Tuning a minibinder against a phage tail assembly chaperone

The target was a phage tail assembly chaperone from Acinetobacter tandoii, and the binder was a helical miniprotein of 64 residues.

Target sequence: MNTANAIALPNLASLFLAAADNREIETHEIEGLGKVGIKKLSIAARDEWVASEKHSTICLLQNAVCDPDTGSLVLKEIELERLKELPTTIVDSLIEKIFKHNGMKTVKDLREEQQSEELKNSKADQS

Starting binder: MSAFEIAYEVFLKYLEAKKKGKVNKKVILDFIDEVIKKAPDDFHDKMKAAYILQQLIENDERAQ

Computed backbone of the complex, before any changes:
Amino acid sequence: MNTANAIALPNLASLFLAAADNREIETHEIEGLGKVGIKKLSIAARDEWVASEKHSTICLLQNAVCDPDTGSLVLKEIELERLKELPTTIVDSLIEKIFKHNGMKTVKDLREEQQSEELKNSKADQS
Amino acid sequence: MSAFEIAYEVFLKYLEAKKKGKVNKKVILDFIDEVIKKAPDDFHDKMKAAYILQQLIENDERAQ
């Protein structure tokens, strides 16, 4: 035993559980929809998206798009056949926001990073 | 062919290039472009295949 057991730090396991239960939400104003929440994906949601062969875009939306105030995954309440009718512009915008919120780099991001590196290297060579 | 299968096929080409010491960020973008060309002609399928290839490469680099 020791007398220092009264000094408590948050239990590390409970911090992981809190992170799982309180995944961060970003709020976005979407034209035609108003305020929409984008919740961080769980590991399970990402794995489900990666493994899915049909309707993987809808899978991703259903596990990330939420009510910004409650965090409820509101698209899970909508039939697949109705979600297929969503405008592509709205879907594209939401997917891009999901990627950014989760630190997932798009091809555009990768190309911009490479171009920035090439510009920096070119300027250094010219000095 | 699924997005994963397409990405994995291209990942094998990346591994061969790596064995030859011929990999940098530009070459990796060339492999990303290849997986996009092979993926179905749907924007989200192409995004998914590109993401999977990125993850395969990043996981390989972490194992170094």

The site was mostly helical. One part combined the target's Trp49, Val50, Ile95, Phe99 and Met104 with polar neighbours such as Thr57 and Asp92, and faced the binder's third helix. The other ran along a target helix from Val107 to Asn121, and faced the binder's second. All structures and binding outcomes here were computed, not measured. Each trial edited the best design so far, called the baseline.

The first trial put glutamate in place of Lys25 and lysine in place of Tyr51, and predicted binding deteriorated sharply. Lys25 had formed a salt bridge with the target's Glu117, while Tyr51 had rested on the target's Trp49 and Met104. The variant could not be placed reliably. Charge repulsion at one position and a lost ring at the other were both plausible causes, and neither edit was kept.

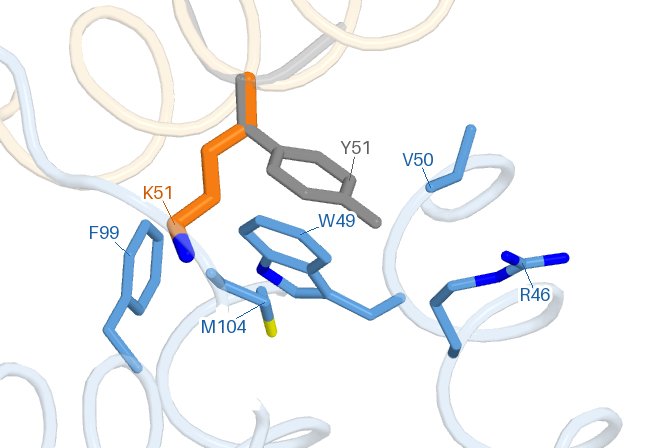
Lysine in place of Tyr51, laid onto the earlier pose near the target's Trp49 and Met104, with the old side chain gray, the new one orange and target residues blue. Each close-up shows one of several predicted models, with close polar atoms joined by dashes; the text counts only contacts that most of the models share.

Next came phenylalanine in place of both Leu29 and Met47, a predicted regression from the baseline. Leu29 had touched the target's Leu110, Arg111 and Gln114, and Met47 its Ile95 and Phe99. Rigid rings may have fitted less easily than the original side chains, but with no dependable pose that remained a guess. Both edits were dropped.

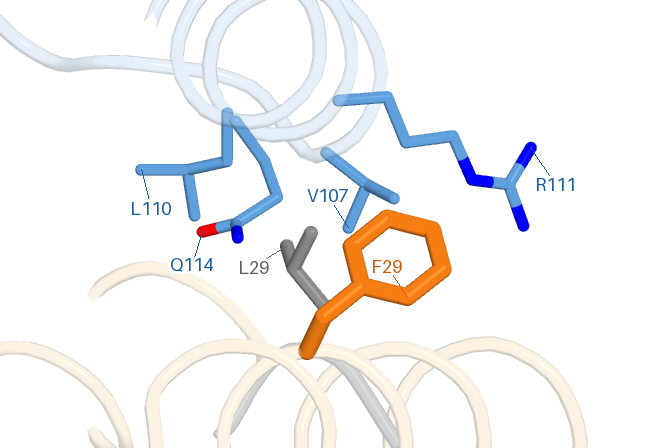
Phenylalanine in place of Leu29, with the target's Val107, Leu110, Arg111 and Gln114.

Carrying asparagine in place of Asp30, the modelled complex appeared about as stable as the baseline. Neither residue made steady contact with the target from this spot on the second helix, so the charge presumably mattered little. Aspartate stayed.

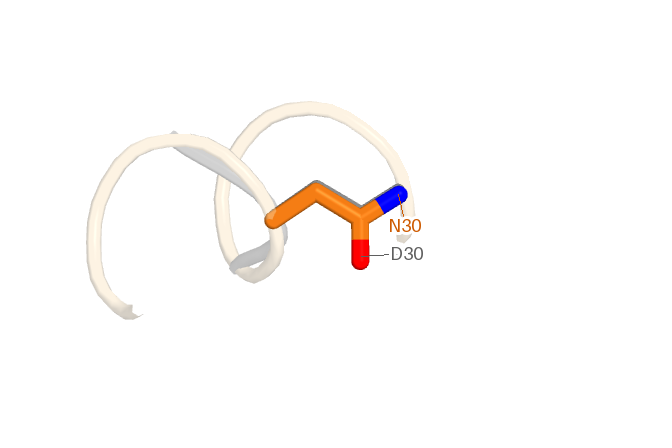
Asparagine in place of Asp30, with no target residue near enough to draw.

The fourth trial examined glutamate in place of Tyr51, which greatly diminished predicted binding. The ring that had lain against the target's Trp49 and Met104 was gone, and no trustworthy pose emerged. A charged group probably made a poor partner for those nonpolar side chains, and the edit was discarded.

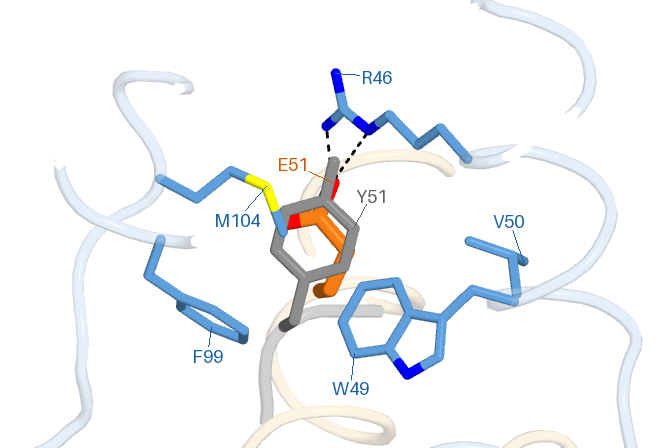
Glutamate in place of Tyr51, with the target's Arg46, Trp49, Val50, Phe99 and Met104.

In the same binder, tryptophan in place of Tyr51 boosted predicted binding. It retained the contacts with the target's Trp49 and Met104 and also reached its Arg46 and Phe99. The larger ring system seemed to cover this patch more fully, which fitted the poor showing of both variants with a charge here. This design became the baseline.

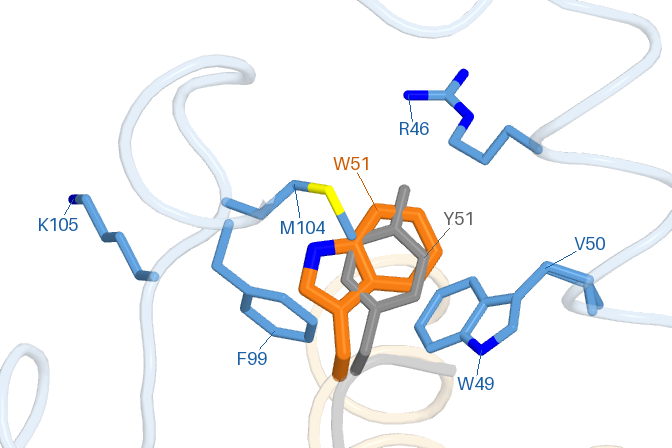
Tryptophan in place of Tyr51, among the target's Arg46, Trp49, Phe99 and Met104.

With leucine in place of Lys26 and aspartate in place of Lys37, predicted binding improved. Lys26 had only grazed the target's Gln114 and Glu118, whereas leucine settled against its Glu117 and Glu118, plausibly using the carbon stems of those acids. Position 37 had no steady contact either way. Elsewhere, the binder's Asp30 gained a hydrogen bond to the target's Gln114 but came close to its like-charged Glu118, and the binder's His44 and Gln54 each lost a hydrogen bond. Neither edit could be credited alone, and both were carried forward.

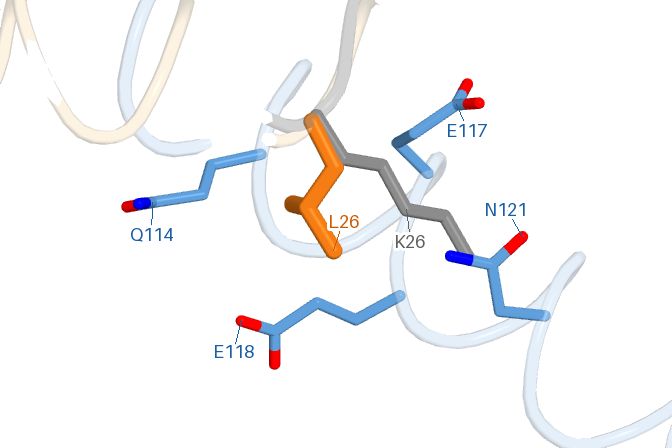
Leucine in place of Lys26, with the old binder laid onto the new pose beside the target's Gln114, Glu117, Glu118 and Asn121.

Tyrosine in place of His44 was a large predicted step back. From the third helix, histidine had hydrogen-bonded to the target's Trp49 and Thr57. Tyrosine lost those bonds and made one to the target's Asp92, while the neighbouring Phe43 of the binder lost its hold on the target's Asp92, Ile95 and Glu96. The longer ring apparently disturbed this end of the helix, so histidine remained.

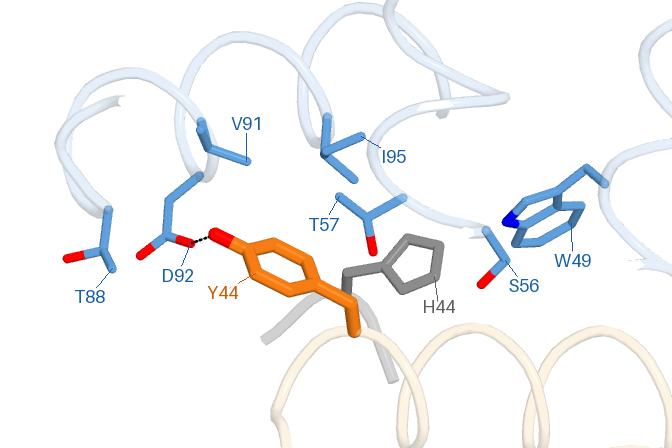
Tyrosine in place of His44, with target residues including Trp49, Thr57, Val91 and Asp92.

Carrying glutamate in place of Asp30, alanine in place of His44 and glycine in place of Ala50, the modelled complex appeared far less stable. Glu30 lost the bond to the target's Gln114, and Ala44 merely touched its Thr57, having no polar atoms on its side chain to bond with. Glycine gave up a faint contact with the target's Leu110 and may have loosened the binder's helix. Any of these could have contributed, and none was kept.

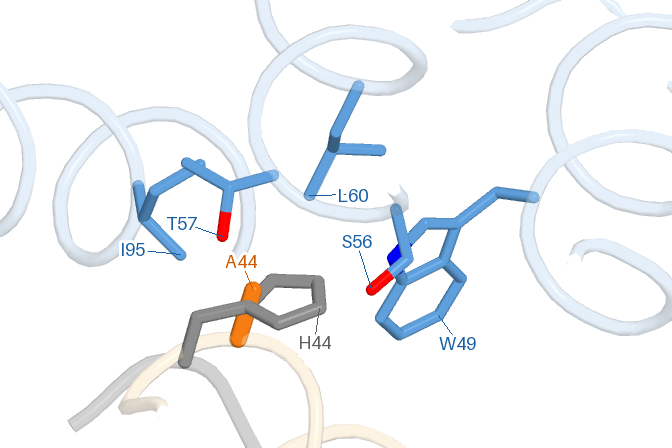
Alanine in place of His44, with the target's Trp49, Ser56, Thr57, Leu60 and Ile95.

The ninth trial examined leucine in place of Phe43, which enhanced predicted binding. Leucine still lay against the target's Asp92 and Glu96 but no longer its Ile95, and the binder's Met47 now reached the target's Glu96 too. The smaller side chain may have let the helix sit more comfortably, though the contacts did not clearly explain the gain. Leu43 joined the baseline.

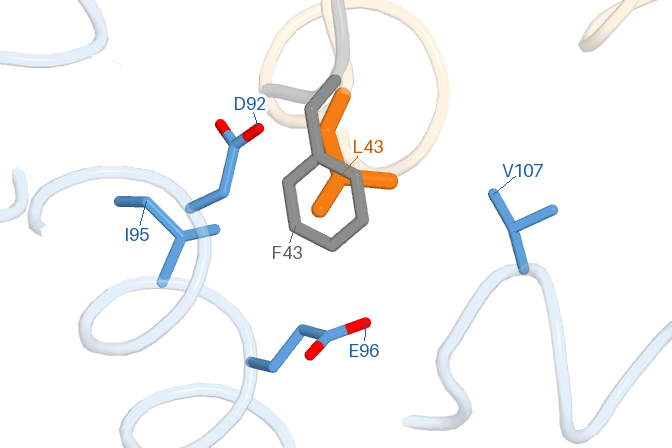
Leucine in place of Phe43, with the target's Asp92, Ile95, Glu96 and Val107.

Threonine in place of Ser2 did not appreciably alter predicted binding. Both small hydroxyl-bearing residues touched the target's Glu53 from the loop at the start of the binder. Serine was retained.

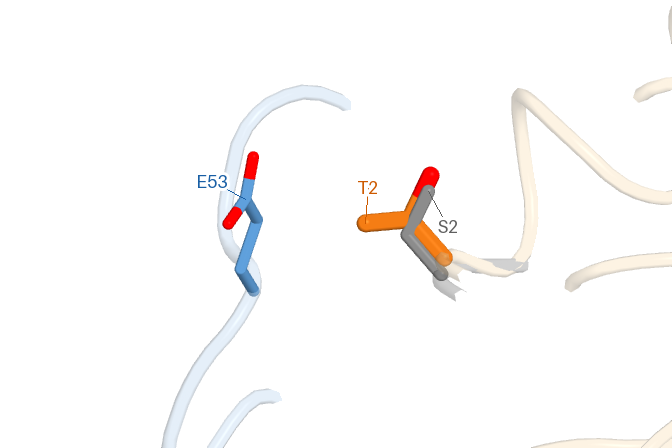
Threonine in place of Ser2, beside the target's Glu53.

After arginine went in place of Ile36, tyrosine in place of Lys46 and methionine in place of Ala50, predicted binding deteriorated badly. Ile36 had packed against the target's Val107, whereas arginine brought a positive charge near its Arg111. The new tyrosine and methionine both reached that valine, but the binder's second helix lost contacts with the target's Glu113, Gln114 and Glu117. Repulsion, crowding or both may have shifted that helix, and all three edits were set aside.

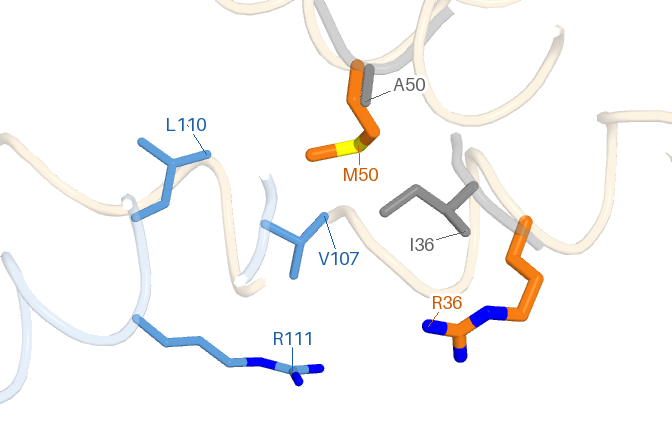
Arginine in place of Ile36 and methionine in place of Ala50, with the old binder laid onto the new pose near the target's Val107, Leu110 and Arg111.

Arginine in place of Lys19 brought no real predicted change from the baseline. This swap on the first helix preserved the charge, and neither residue engaged the target steadily. Lysine stayed.

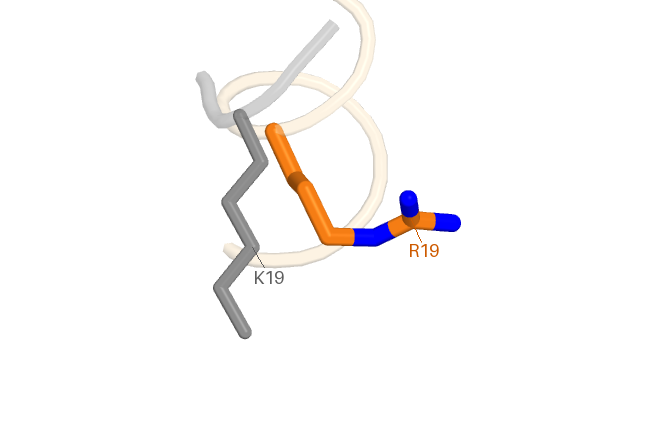
Arginine in place of Lys19, with no target residue within drawing distance.

Carrying arginine in place of Ser2, the modelled complex appeared roughly as stable as the baseline. Despite its opposite charge, arginine made no lasting contact with the target's Glu53, which the binder's Met1 touched instead. The edit was not adopted.

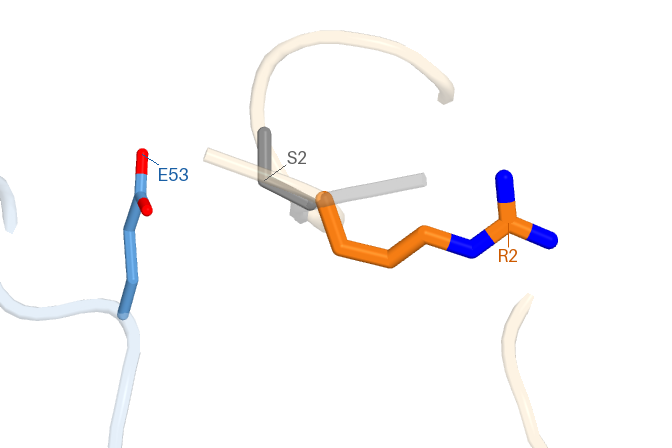
Arginine in place of Ser2, shown with the target's Glu53.

The fourteenth trial examined phenylalanine in place of Leu29 on its own, and predicted binding was essentially unaffected. The ring added the target's Leu110 to existing contacts with its Glu113 and Gln114, but the binder's Lys25 lost its salt bridge and Asp30 its hydrogen bond. Gains and losses perhaps cancelled, and leucine stayed. This cast some suspicion on Phe47 in the second trial, although the baseline had changed since then.

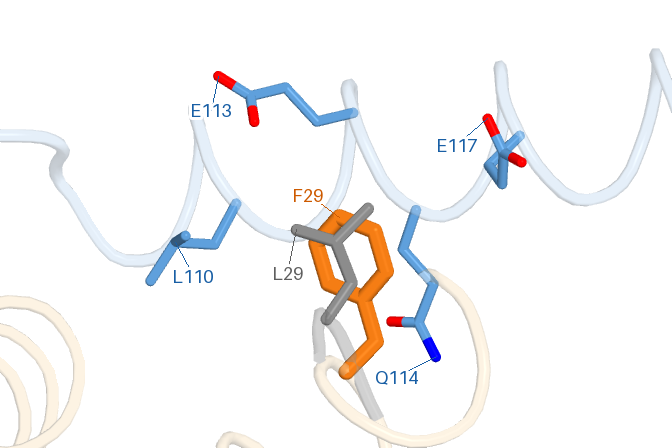
Phenylalanine in place of Leu29, with the target's Leu110, Glu113, Gln114 and Glu117.

Serine in place of both Leu43 and Lys46, with aspartate in place of Met47, greatly reduced predicted binding. Ser43 lost contact with the target's Asp92 and Glu96, while position 46 remained marginal. Met47 had spanned the target's Ile95, Glu96, Phe99, Thr106 and Val107. Aspartate bonded to that valine's backbone but packed only against the phenylalanine and threonine. The combined loss of nonpolar surface probably outweighed the new bond, and the baseline stood.

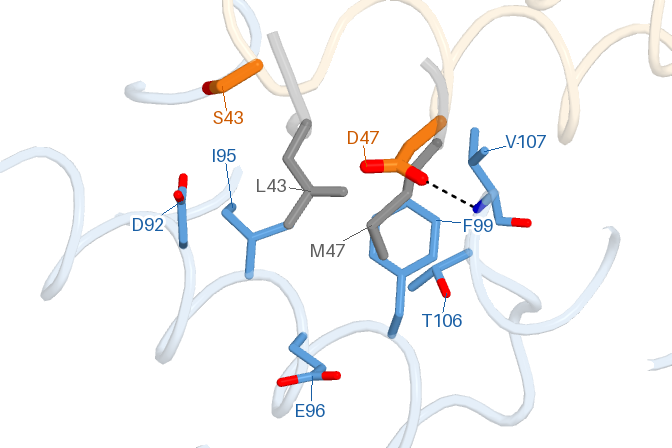
Aspartate in place of Met47 and serine in place of Leu43, with target residues including Asp92, Ile95, Glu96, Phe99 and Val107.

With proline in place of Ala3, asparagine in place of Asp30 and valine in place of Asp33, predicted binding improved. Position 3 stayed clear of the target. Asn30 preserved the bond to the target's Gln114 without putting a negative charge beside its Glu118, a contact and a conflict both absent when asparagine was first tried. Val33 traded a salt bridge with the target's Arg111 for packing against its Gln114, and the binder's Ile36 reached the target's Leu110. The three edits were carried forward together, their separate shares unknown.

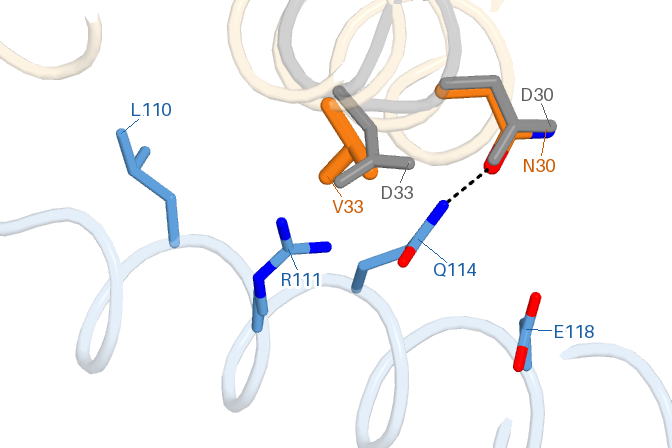
Valine in place of Asp33 and asparagine in place of Asp30, with the target's Leu110, Arg111, Gln114 and Glu118.

Lysine in place of Leu43 was a predicted regression. It formed salt bridges with the target's Asp92 and Glu96, but gave up leucine's packing against those residues and Val107. The binder's His44 also lost its bond to the target's Trp49, gaining one to its Asp92. Exposed salt bridges compete with water, and these apparently did not repay the disruption. Leucine stayed.

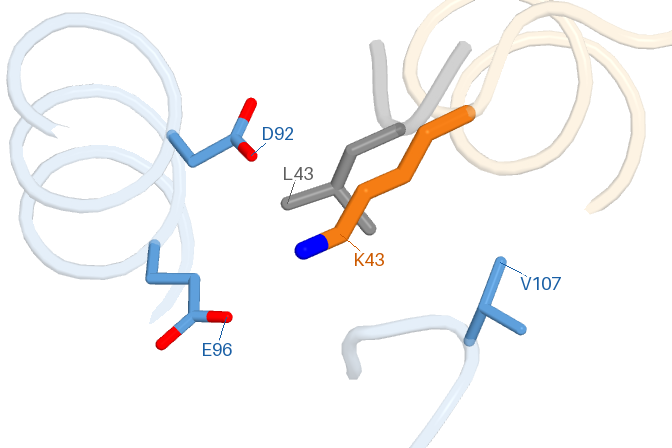
Lysine in place of Leu43, with the target's Asp92, Glu96 and Val107.

The best design overall came from the sixteenth trial and was predicted to bind far better than the start, with a confidently modelled interface. It carried Pro3, Leu26, Asn30, Val33, Asp37, Leu43 and Trp51.

Final binder: MSPFEIAYEVFLKYLEAKKKGKVNKLVILNFIVEVIDKAPDDLHDKMKAAWILQQLIENDERAQ

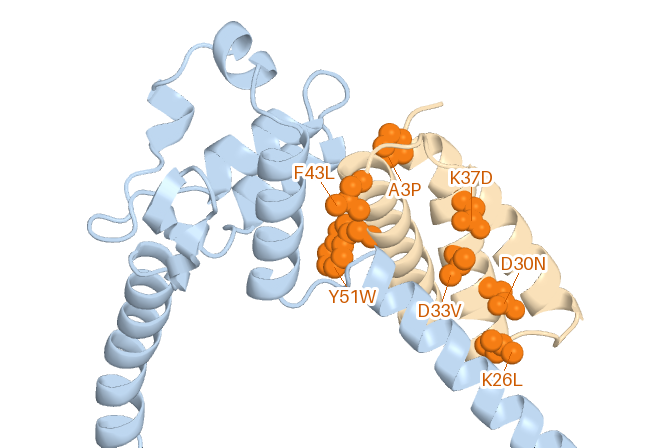
The final complex, with the target pale blue, the binder pale orange and side chains that differ from the start as orange spheres.

On the binder's third helix, the predictions favored a large aromatic at 51 against the target's Trp49 and Met104, histidine at 44 bonding to its Trp49 and Thr57, and leucine at 43 even beside acidic target residues. Methionine at 47 covered the target's Ile95 and Phe99, though it was never edited alone. The untested Lys48 bonded to the target's backbone at Trp49, Val50 and Ser52.

On the second helix, the favored design laid nonpolar side chains at 26, 29, 32, 33 and 36 along the target's helix, with neutral Asn30 bonding to the target's Gln114. Lys25 and Asp37 formed salt bridges with the target's Glu117 and Arg111, respectively. The predictions argued against a charge at 51, tyrosine at 44 and lysine at 43. Less certainly, because they came with other edits, so did the results for like charges facing each other at 25 or 36 and for small side chains at 43, 44 or 47.